The surface that this nanobody covers on its target, an ABM domain-containing protein from Actinomycetes, runs along a helical stretch, through a short loop and onto a strand. It presents a mix of hydrophobic side chains, polar and charged groups, and exposed backbone.

Target sequence: MPTPQPTPPTKTQPAPPPEASSGSSVFRVLLRMQIHSGMEQEFEQTWFQVGQAVTDHPANLGQWLARSQEEEGVYYIVSDWADEQRFREFEHSQGHLAHRTRLHPFRSGGTMTTMQVVYAMTGTGTDPR

Starting nanobody: QVQLVESGGGLVQAGGSLRLSCAASGFTFSIYYMGWYRQAPGKQRELVAAISSEGGPVYADFVEGRFTISRGNAKNTVYLQMNSLSVEDTAVYYCATEVLLTPNTDRIYWGQGTQVTVSS

Predicted complex (target, then binder):
Amino acid sequence: MPTPQPTPPTKTQPAPPPEASSGSSVFRVLLRMQIHSGMEQEFEQTWFQVGQAVTDHPANLGQWLARSQEEEGVYYIVSDWADEQRFREFEHSQGHLAHRTRLHPFRSGGTMTTMQVVYAMTGTGTDPR
Amino acid sequence: QVQLVESGGGLVQAGGSLRLSCAASGFTFSIYYMGWYRQAPGKQRELVAAISSEGGPVYADFVEGRFTISRGNAKNTVYLQMNSLSVEDTAVYYCATEVLLTPNTDRIYWGQGTQVTVSS
């Protein structure tokens, strides 16, 4: 009969990797939108008003609207999700439809890029603004 | 390629009815929402109604129960039944959808539109 278990070697095992940050599992959606000239303020207000439908979803981790500093009338939305599948299901759901369709008339164009966050690093800055 | 073709517009008396149709091709129709929008001269294009892939509708407030959106997935067609029309409903009506065929293209596809004219 085999095989007594060998005595474990001295502790030369590789160190475990650092604990993953919360950002390592994030599915990120980046939207770039051109907004019709003269409609920027109404677009921003409408986005804020209807955005709760997205952030109320239990898989949504947050979203941000940012105005481009380099391109007039261009906005970016970042929307972070716990996983791609729940984003795709929400994207076509009744609960998202009213939000999405209220914003369509403001756009003259847009693109969407999706990505998996690989690492996130939390800043340590405490500088008051 | 995504194609949306509207039909069913025309001239109608106030109080009358029209039924619009939009035939869709170039994508898996049954899993995408469809919408109807309209644009009157000098005005911004606005949502009229939309229908989710699950068949649930959304209506603009001005519809006030007068219009009904529906979809026939076997025919790849979305419909807008418009009743109790008034002159304020005069516009070009557009069918639209968001279909993500590639991540770096414009996601909104529009049909050519169909004119609805309501006379008093």

Residues are numbered sequentially along each chain, not by an antibody scheme. All structures and effects on binding are computed from a model's view of the interface, not measured. Each mutant carries one swap and is compared with the parent sequence, meaning the best design up to that point.

## Mutant 1: Pro103 to Trp

Swapping Pro103 to Trp in the binder's CDR3 is computed to be unfavorable. The proline makes a backbone-to-backbone hydrogen bond with target Met112, whereas the mutant has no reliable placement on the target. A bulky indole may not fit here, or the loop may depend on proline's rigidity.

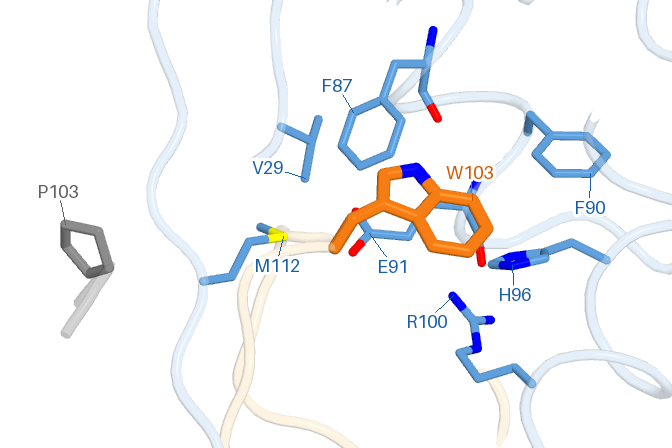
Pro103 to Trp, overlaid on the parent's pose, with the old side chain in gray, the new one in orange and target residues including Phe87, Phe90 and Met112 in blue. Each close-up shows one of several predicted models, with close polar atoms joined by dashes; the text counts only contacts that most of the models share.

## Mutant 2: Asn104 to Asp

Asn104 to Asp, also in CDR3, gives a poorer predicted binder. The asparagine hydrogen-bonds to target Thr113, and with aspartate the modelled complex becomes uncertain. The shapes are nearly identical, which suggests that the new negative charge or the missing amide donor is responsible.

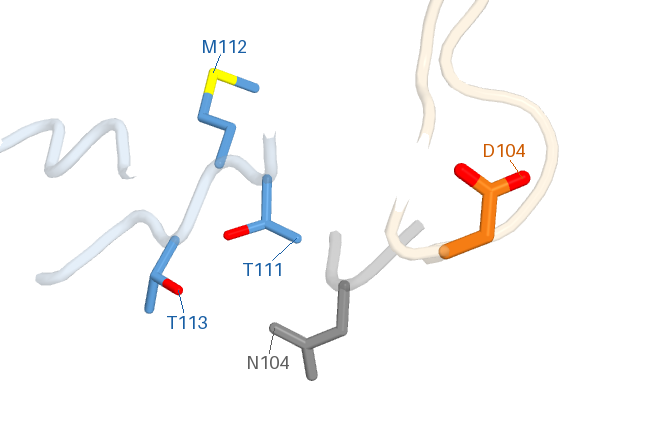
Asn104 to Asp beside target Thr111, Met112 and Thr113.

## Mutant 3: Glu98 to Gln

With Glu98 to Gln in CDR3, the nanobody is expected to be a weaker binder. Glu98 forms salt bridges with target Arg100 and Arg107 and a hydrogen bond with target His104. Glutamine keeps the length but cannot form salt bridges, and no dependable pose emerges, so the charge probably matters.

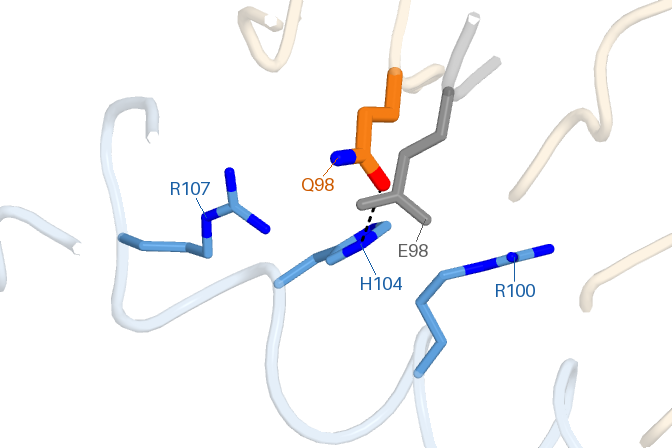
Glu98 to Gln with target Arg100, His104 and Arg107.

## Mutant 4: Ala50 to Gln

The CDR2 swap Ala50 to Gln is computed to be unfavorable. Alanine's methyl group rests against Leu97 on the target helix, while the mutant cannot be docked with confidence. A longer, polar side chain plausibly suits this close hydrophobic contact poorly.

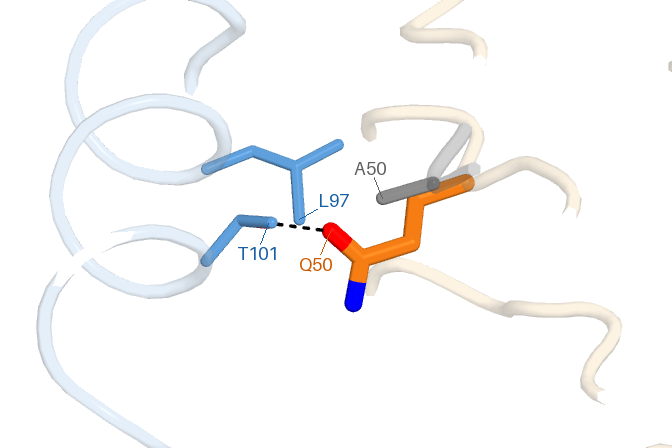
Ala50 to Gln near target Leu97 and Thr101.

## Mutant 5: Ala50 to Ile

Ala50 to Ile makes a poorer predicted binder. Isoleucine could in principle preserve alanine's hydrophobic contact with target Leu97, yet the binding arrangement is again unresolved. Since polar and nonpolar replacements both lose ground, limited room is the likeliest explanation.

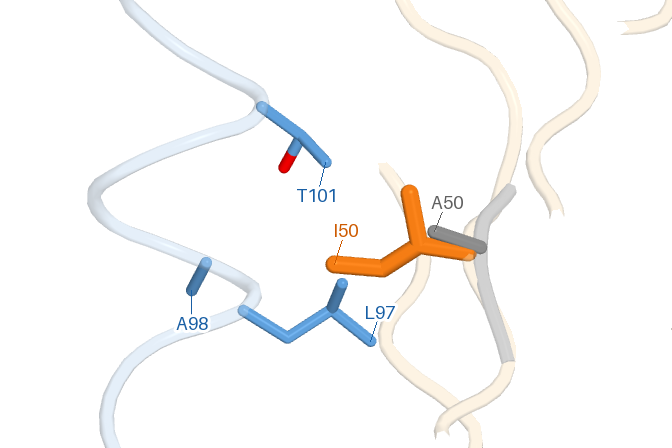
Ala50 to Ile, overlaid on the parent's pose, with target Leu97, Ala98 and Thr101.

## Mutant 6: Pro57 to Gln

Pro57 to Gln in CDR2 yields a far better predicted binder. Proline only grazes target Gln94, whereas the new residue hydrogen-bonds to it through its own backbone. The benefit may therefore come from removing proline, which restricts the loop and lacks a backbone NH, more than from the glutamine side chain.

The whole pose also shifts. Binder Gln44 gains packing and a hydrogen bond with target Glu42, binder Tyr37 trades its contacts with target His104 for a hydrogen bond to the backbone of target Thr101, and binder Tyr32 leaves target His92. This mutant becomes the parent sequence.

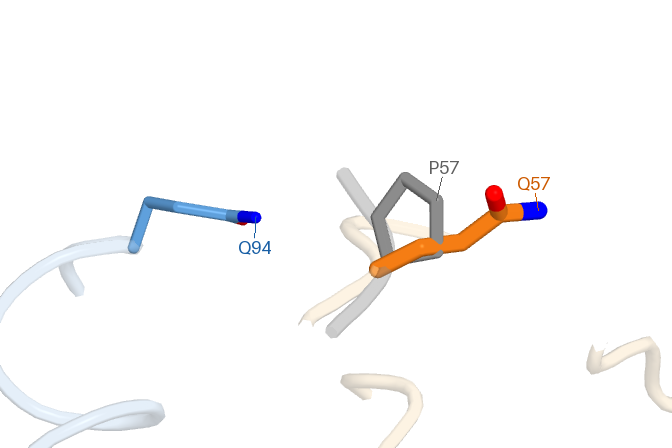
Pro57 to Gln next to target Gln94.

## Mutant 7: Ser52 to Met

Changing Ser52 to Met in CDR2 is computed to be strongly unfavorable. In the parent sequence the serine just brushes target Leu97, and with methionine no trustworthy complex forms in the model. Little direct contact is at stake, so crowding or a disturbed loop is a more plausible cause.

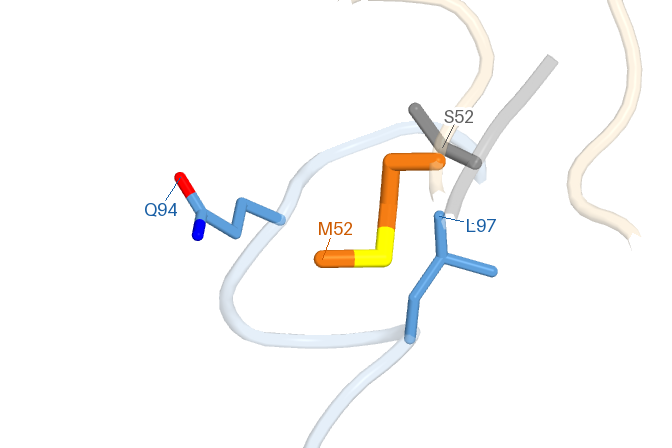
Ser52 to Met with target Gln94 and Leu97.

## Mutant 8: Glu98 to Tyr

The Glu98 to Tyr mutant is expected to be a much weaker binder. In the shifted pose, glutamate still pairs with target Arg100 and Arg107 and hydrogen-bonds to target His104. Tyrosine leaves the nanobody without a settled position. Like glutamine it is neutral, which supports the inference that this basic patch needs a carboxylate.

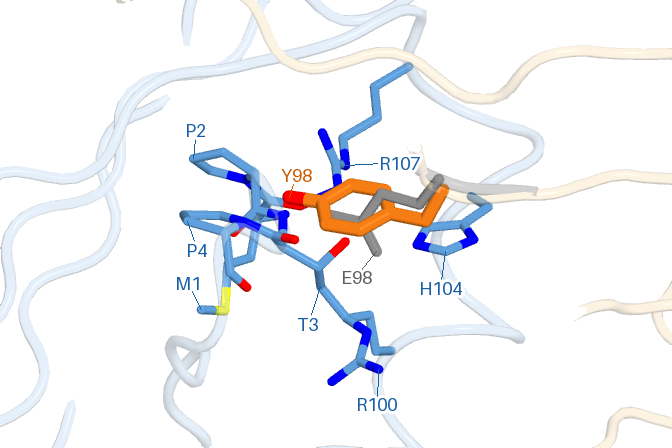
Glu98 to Tyr, overlaid on the parent's pose, with target Arg100, His104, Arg107 and the target's N-terminal residues.

## Mutant 9: Asn104 to Lys

Asn104 to Lys leaves predicted binding about the same. This position now holds target Met112 through a hydrogen bond between backbones, which lysine makes as well. Binder Ile108 picks up a contact with target Arg107 to no evident benefit, and the swap is not kept.

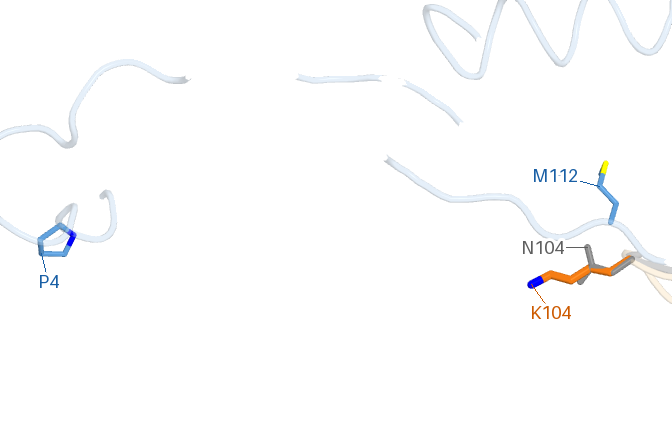
Asn104 to Lys with target Pro4 and Met112.

## Mutant 10: Val58 to Ile

Val58 to Ile in CDR2 produces a far poorer predicted binder. Valine sits against target Leu97 and Ala98, and isoleucine keeps those contacts while also reaching target Gln94. Binder Tyr37 gains a hydrogen bond to target His104 and binder Ile108 meets target Arg107, but binder Leu47 loses touch with target Arg102. These changes do not readily explain so large a drop, and they show that added contacts need not improve a design.

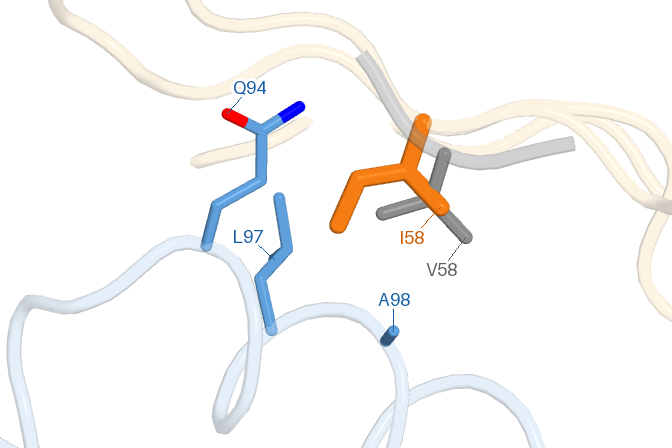
Val58 to Ile with target Gln94, Leu97 and Ala98.

## Mutant 11: Asp106 to Glu

Lengthening Asp106 to Glu in CDR3 is computed to be strongly unfavorable. Either residue forms a salt bridge with target Arg107 and a backbone-to-backbone hydrogen bond with target Gly110. Aspartate's side chain also hydrogen-bonds to the Gly110 backbone, where glutamate merely leans against that residue.

Elsewhere, binder Asn104 gains a hydrogen bond to the backbone of target Met112, and binder Gln44 stops packing against target Glu42. The extra methylene may carry the carboxylate past a useful partner on the strand.

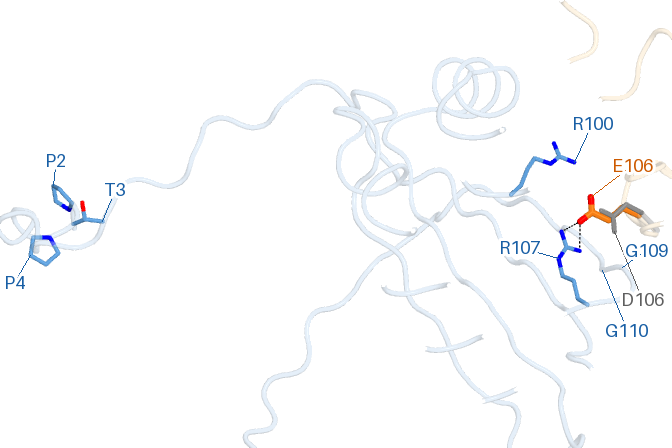
Asp106 to Glu among target residues including Arg100, Arg107, Gly109 and Gly110.

## Mutant 12: Val58 to Met

With Val58 to Met, the nanobody is expected to be a much weaker binder. Valine's fit against target Leu97 and Ala98 gives way to a complex too uncertain to interpret. Together with the isoleucine result, this suggests little tolerance for anything larger than valine.

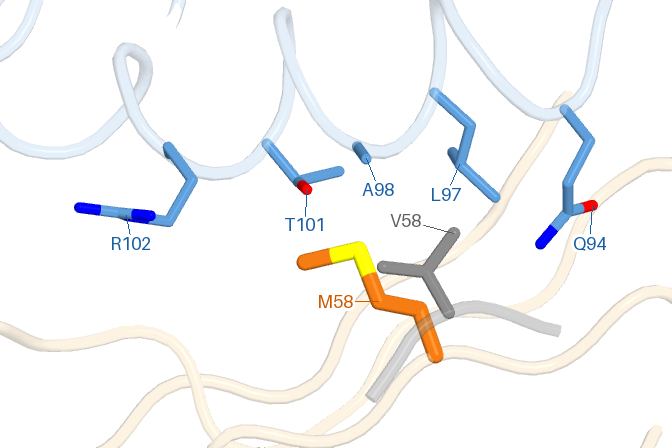
Val58 to Met with target Gln94, Leu97, Ala98, Thr101 and Arg102.

## Mutant 13: Tyr33 to Asp

The CDR1 swap Tyr33 to Asp is computed to be favorable. Tyrosine lies across target Leu97, Thr101 and His104 and hydrogen-bonds to the histidine. Aspartate keeps the Leu97 contact and adds a salt bridge with target Arg100.

Binder Tyr37 now packs against and hydrogen-bonds to target His104, while binder Glu98 loses its packing there. Binder Asn104 adds a hydrogen bond to the backbone of target Met112. Better charge pairing, with Tyr37 covering the histidine, plausibly outweighs the lost ring. The swap joins the parent sequence.

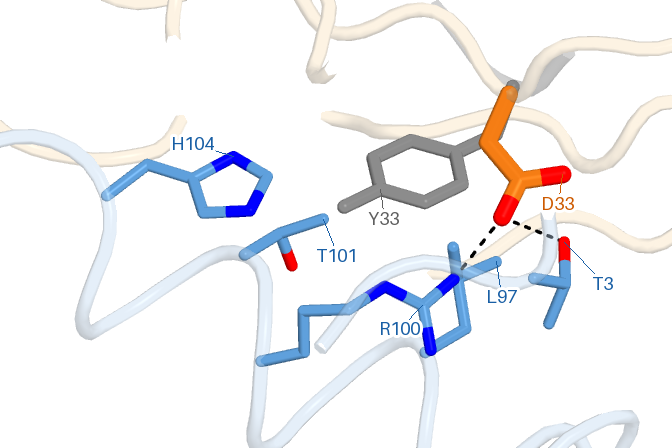
Tyr33 to Asp with target residues including Leu97, Arg100, Thr101 and His104.

## Mutant 14: Asp106 to Ser

Asp106 to Ser gives a better predicted binder. Serine gives up the salt bridge with target Arg107 but keeps the backbone and side-chain hydrogen bonds to target Gly110. Glutamate keeps the salt bridge, loses the side-chain bond and fares badly, so a short hydrogen-bonding group seems to matter more here than charge. The contacts alone do not show why serine beats aspartate. Ser106 is carried forward.

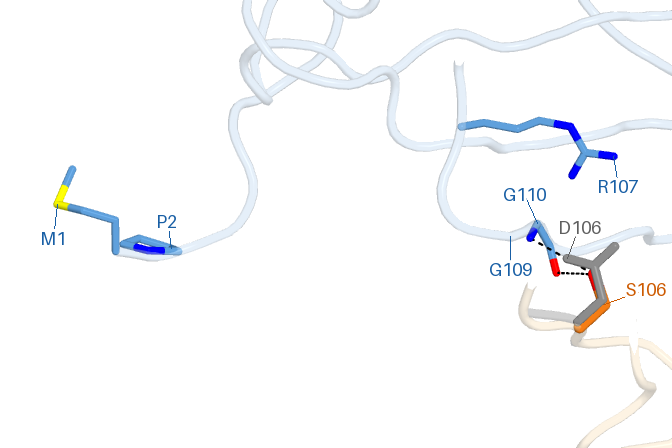
Asp106 to Ser near target Arg107, Gly109 and Gly110.

## Mutant 15: Asn104 to Leu

Asn104 to Leu is computed to be roughly neutral. Leucine cannot make asparagine's side-chain hydrogen bond to the backbone of target Met112, but the bond between their backbones persists. As with lysine, the main chain appears to do the work in this pose. The parent sequence keeps asparagine.

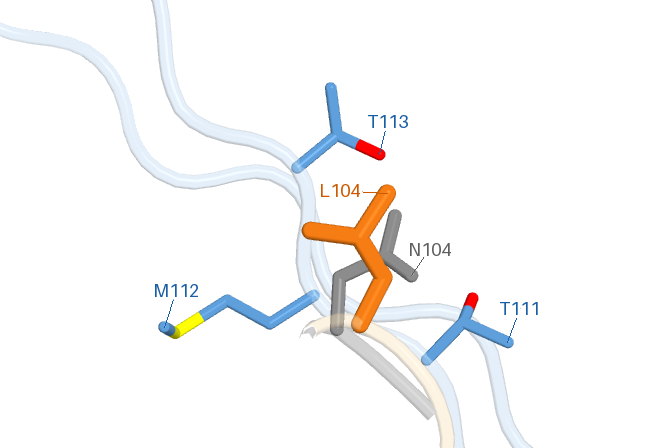
Asn104 to Leu beside target Thr111, Met112 and Thr113.

## Mutant 16: Ser106 to Thr

The Ser106 to Thr mutant is expected to bind about as well as the parent sequence. Threonine offers a hydroxyl at the same reach and reproduces serine's hydrogen bonds to target Gly110. Its extra methyl group seems to be tolerated without helping, and serine stays.

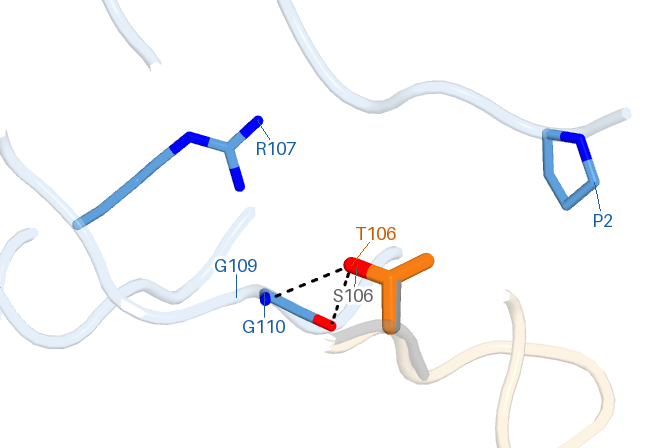
Ser106 to Thr with target Pro2, Arg107, Gly109 and Gly110.

## Mutant 17: Thr105 to Gln

Thr105 to Gln in CDR3 makes little difference to predicted binding. Threonine only skims target Gly110 and Thr111, while glutamine settles against Thr111. Binder Tyr37 and Glu98 lose their hydrogen bonds to target His104, although Glu98 regains packing there. These gains and losses may offset each other, and the swap is not adopted.

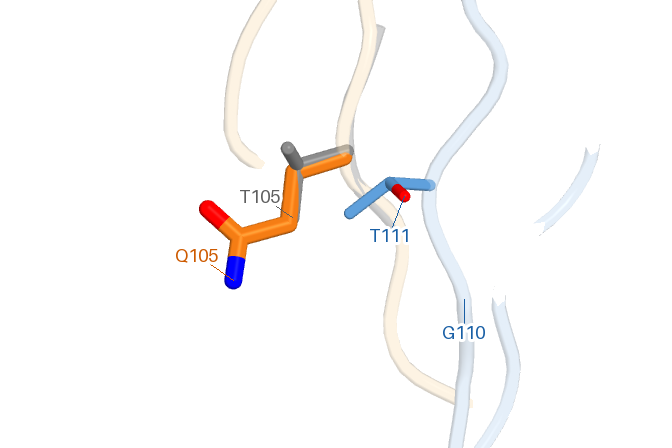
Thr105 to Gln beside target Gly110 and Thr111.

## The resulting design

The best design combines Pro57 to Gln, Tyr33 to Asp and Asp106 to Ser. It is a far better predicted binder than the starting nanobody, and its interface is modelled with confidence.

Final sequence: QVQLVESGGGLVQAGGSLRLSCAASGFTFSIYDMGWYRQAPGKQRELVAAISSEGGQVYADFVEGRFTISRGNAKNTVYLQMNSLSVEDTAVYYCATEVLLTPNTSRIYWGQGTQVTVSS

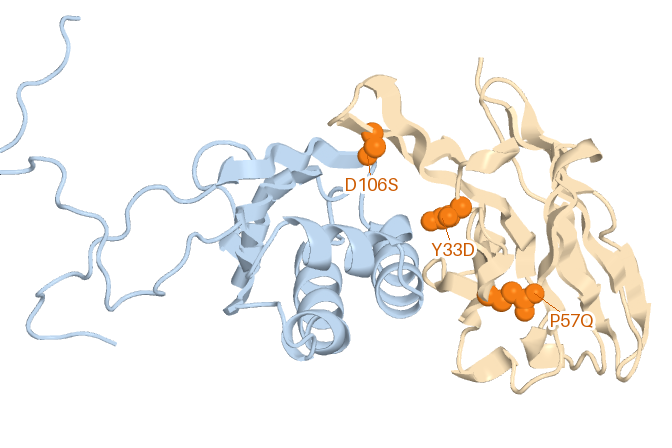
The whole final complex, with the target in pale blue, the binder in pale orange and the changed side chains Asp33, Gln57 and Ser106 as orange spheres.

## What this target wants from a binder

At the target's basic patch, the predictions favor well-placed acids: binder Glu98 pairs with target Arg100 and Arg107, and binder Asp33 also engages Arg100. Nearby, the binder's framework residues Tyr37 and Trp110 cover target His104 and Pro105, its Leu47 rests on target Thr101 and Arg102, and its Gln44 meets target Met39, Glu42 and Phe106. No swap tests these framework positions.

Against target Leu97 and its helical neighbors, the predictions favor compact binder residues, namely Ala50, Ser52 and Val58. They also favor glutamine over proline at binder position 57, where the backbone bonds to target Gln94.

Along the target's loop and strand, CDR3 pairs backbone to backbone, with binder Asn104, Ser106 and Ile108 facing target Met112, Gly110 and Ser108, respectively. Binder position 106 does best with a short hydroxyl side chain, either serine or threonine, while position 104 accepts lysine or leucine and position 105 accepts glutamine.

In the binder, the predictions argue against removing the charge at 98, adding bulk at 50, 52 or 58, and placing glutamate at 106. Tryptophan at 103 and aspartate at 104 are also best avoided, although the evidence for these comes only from the starting design.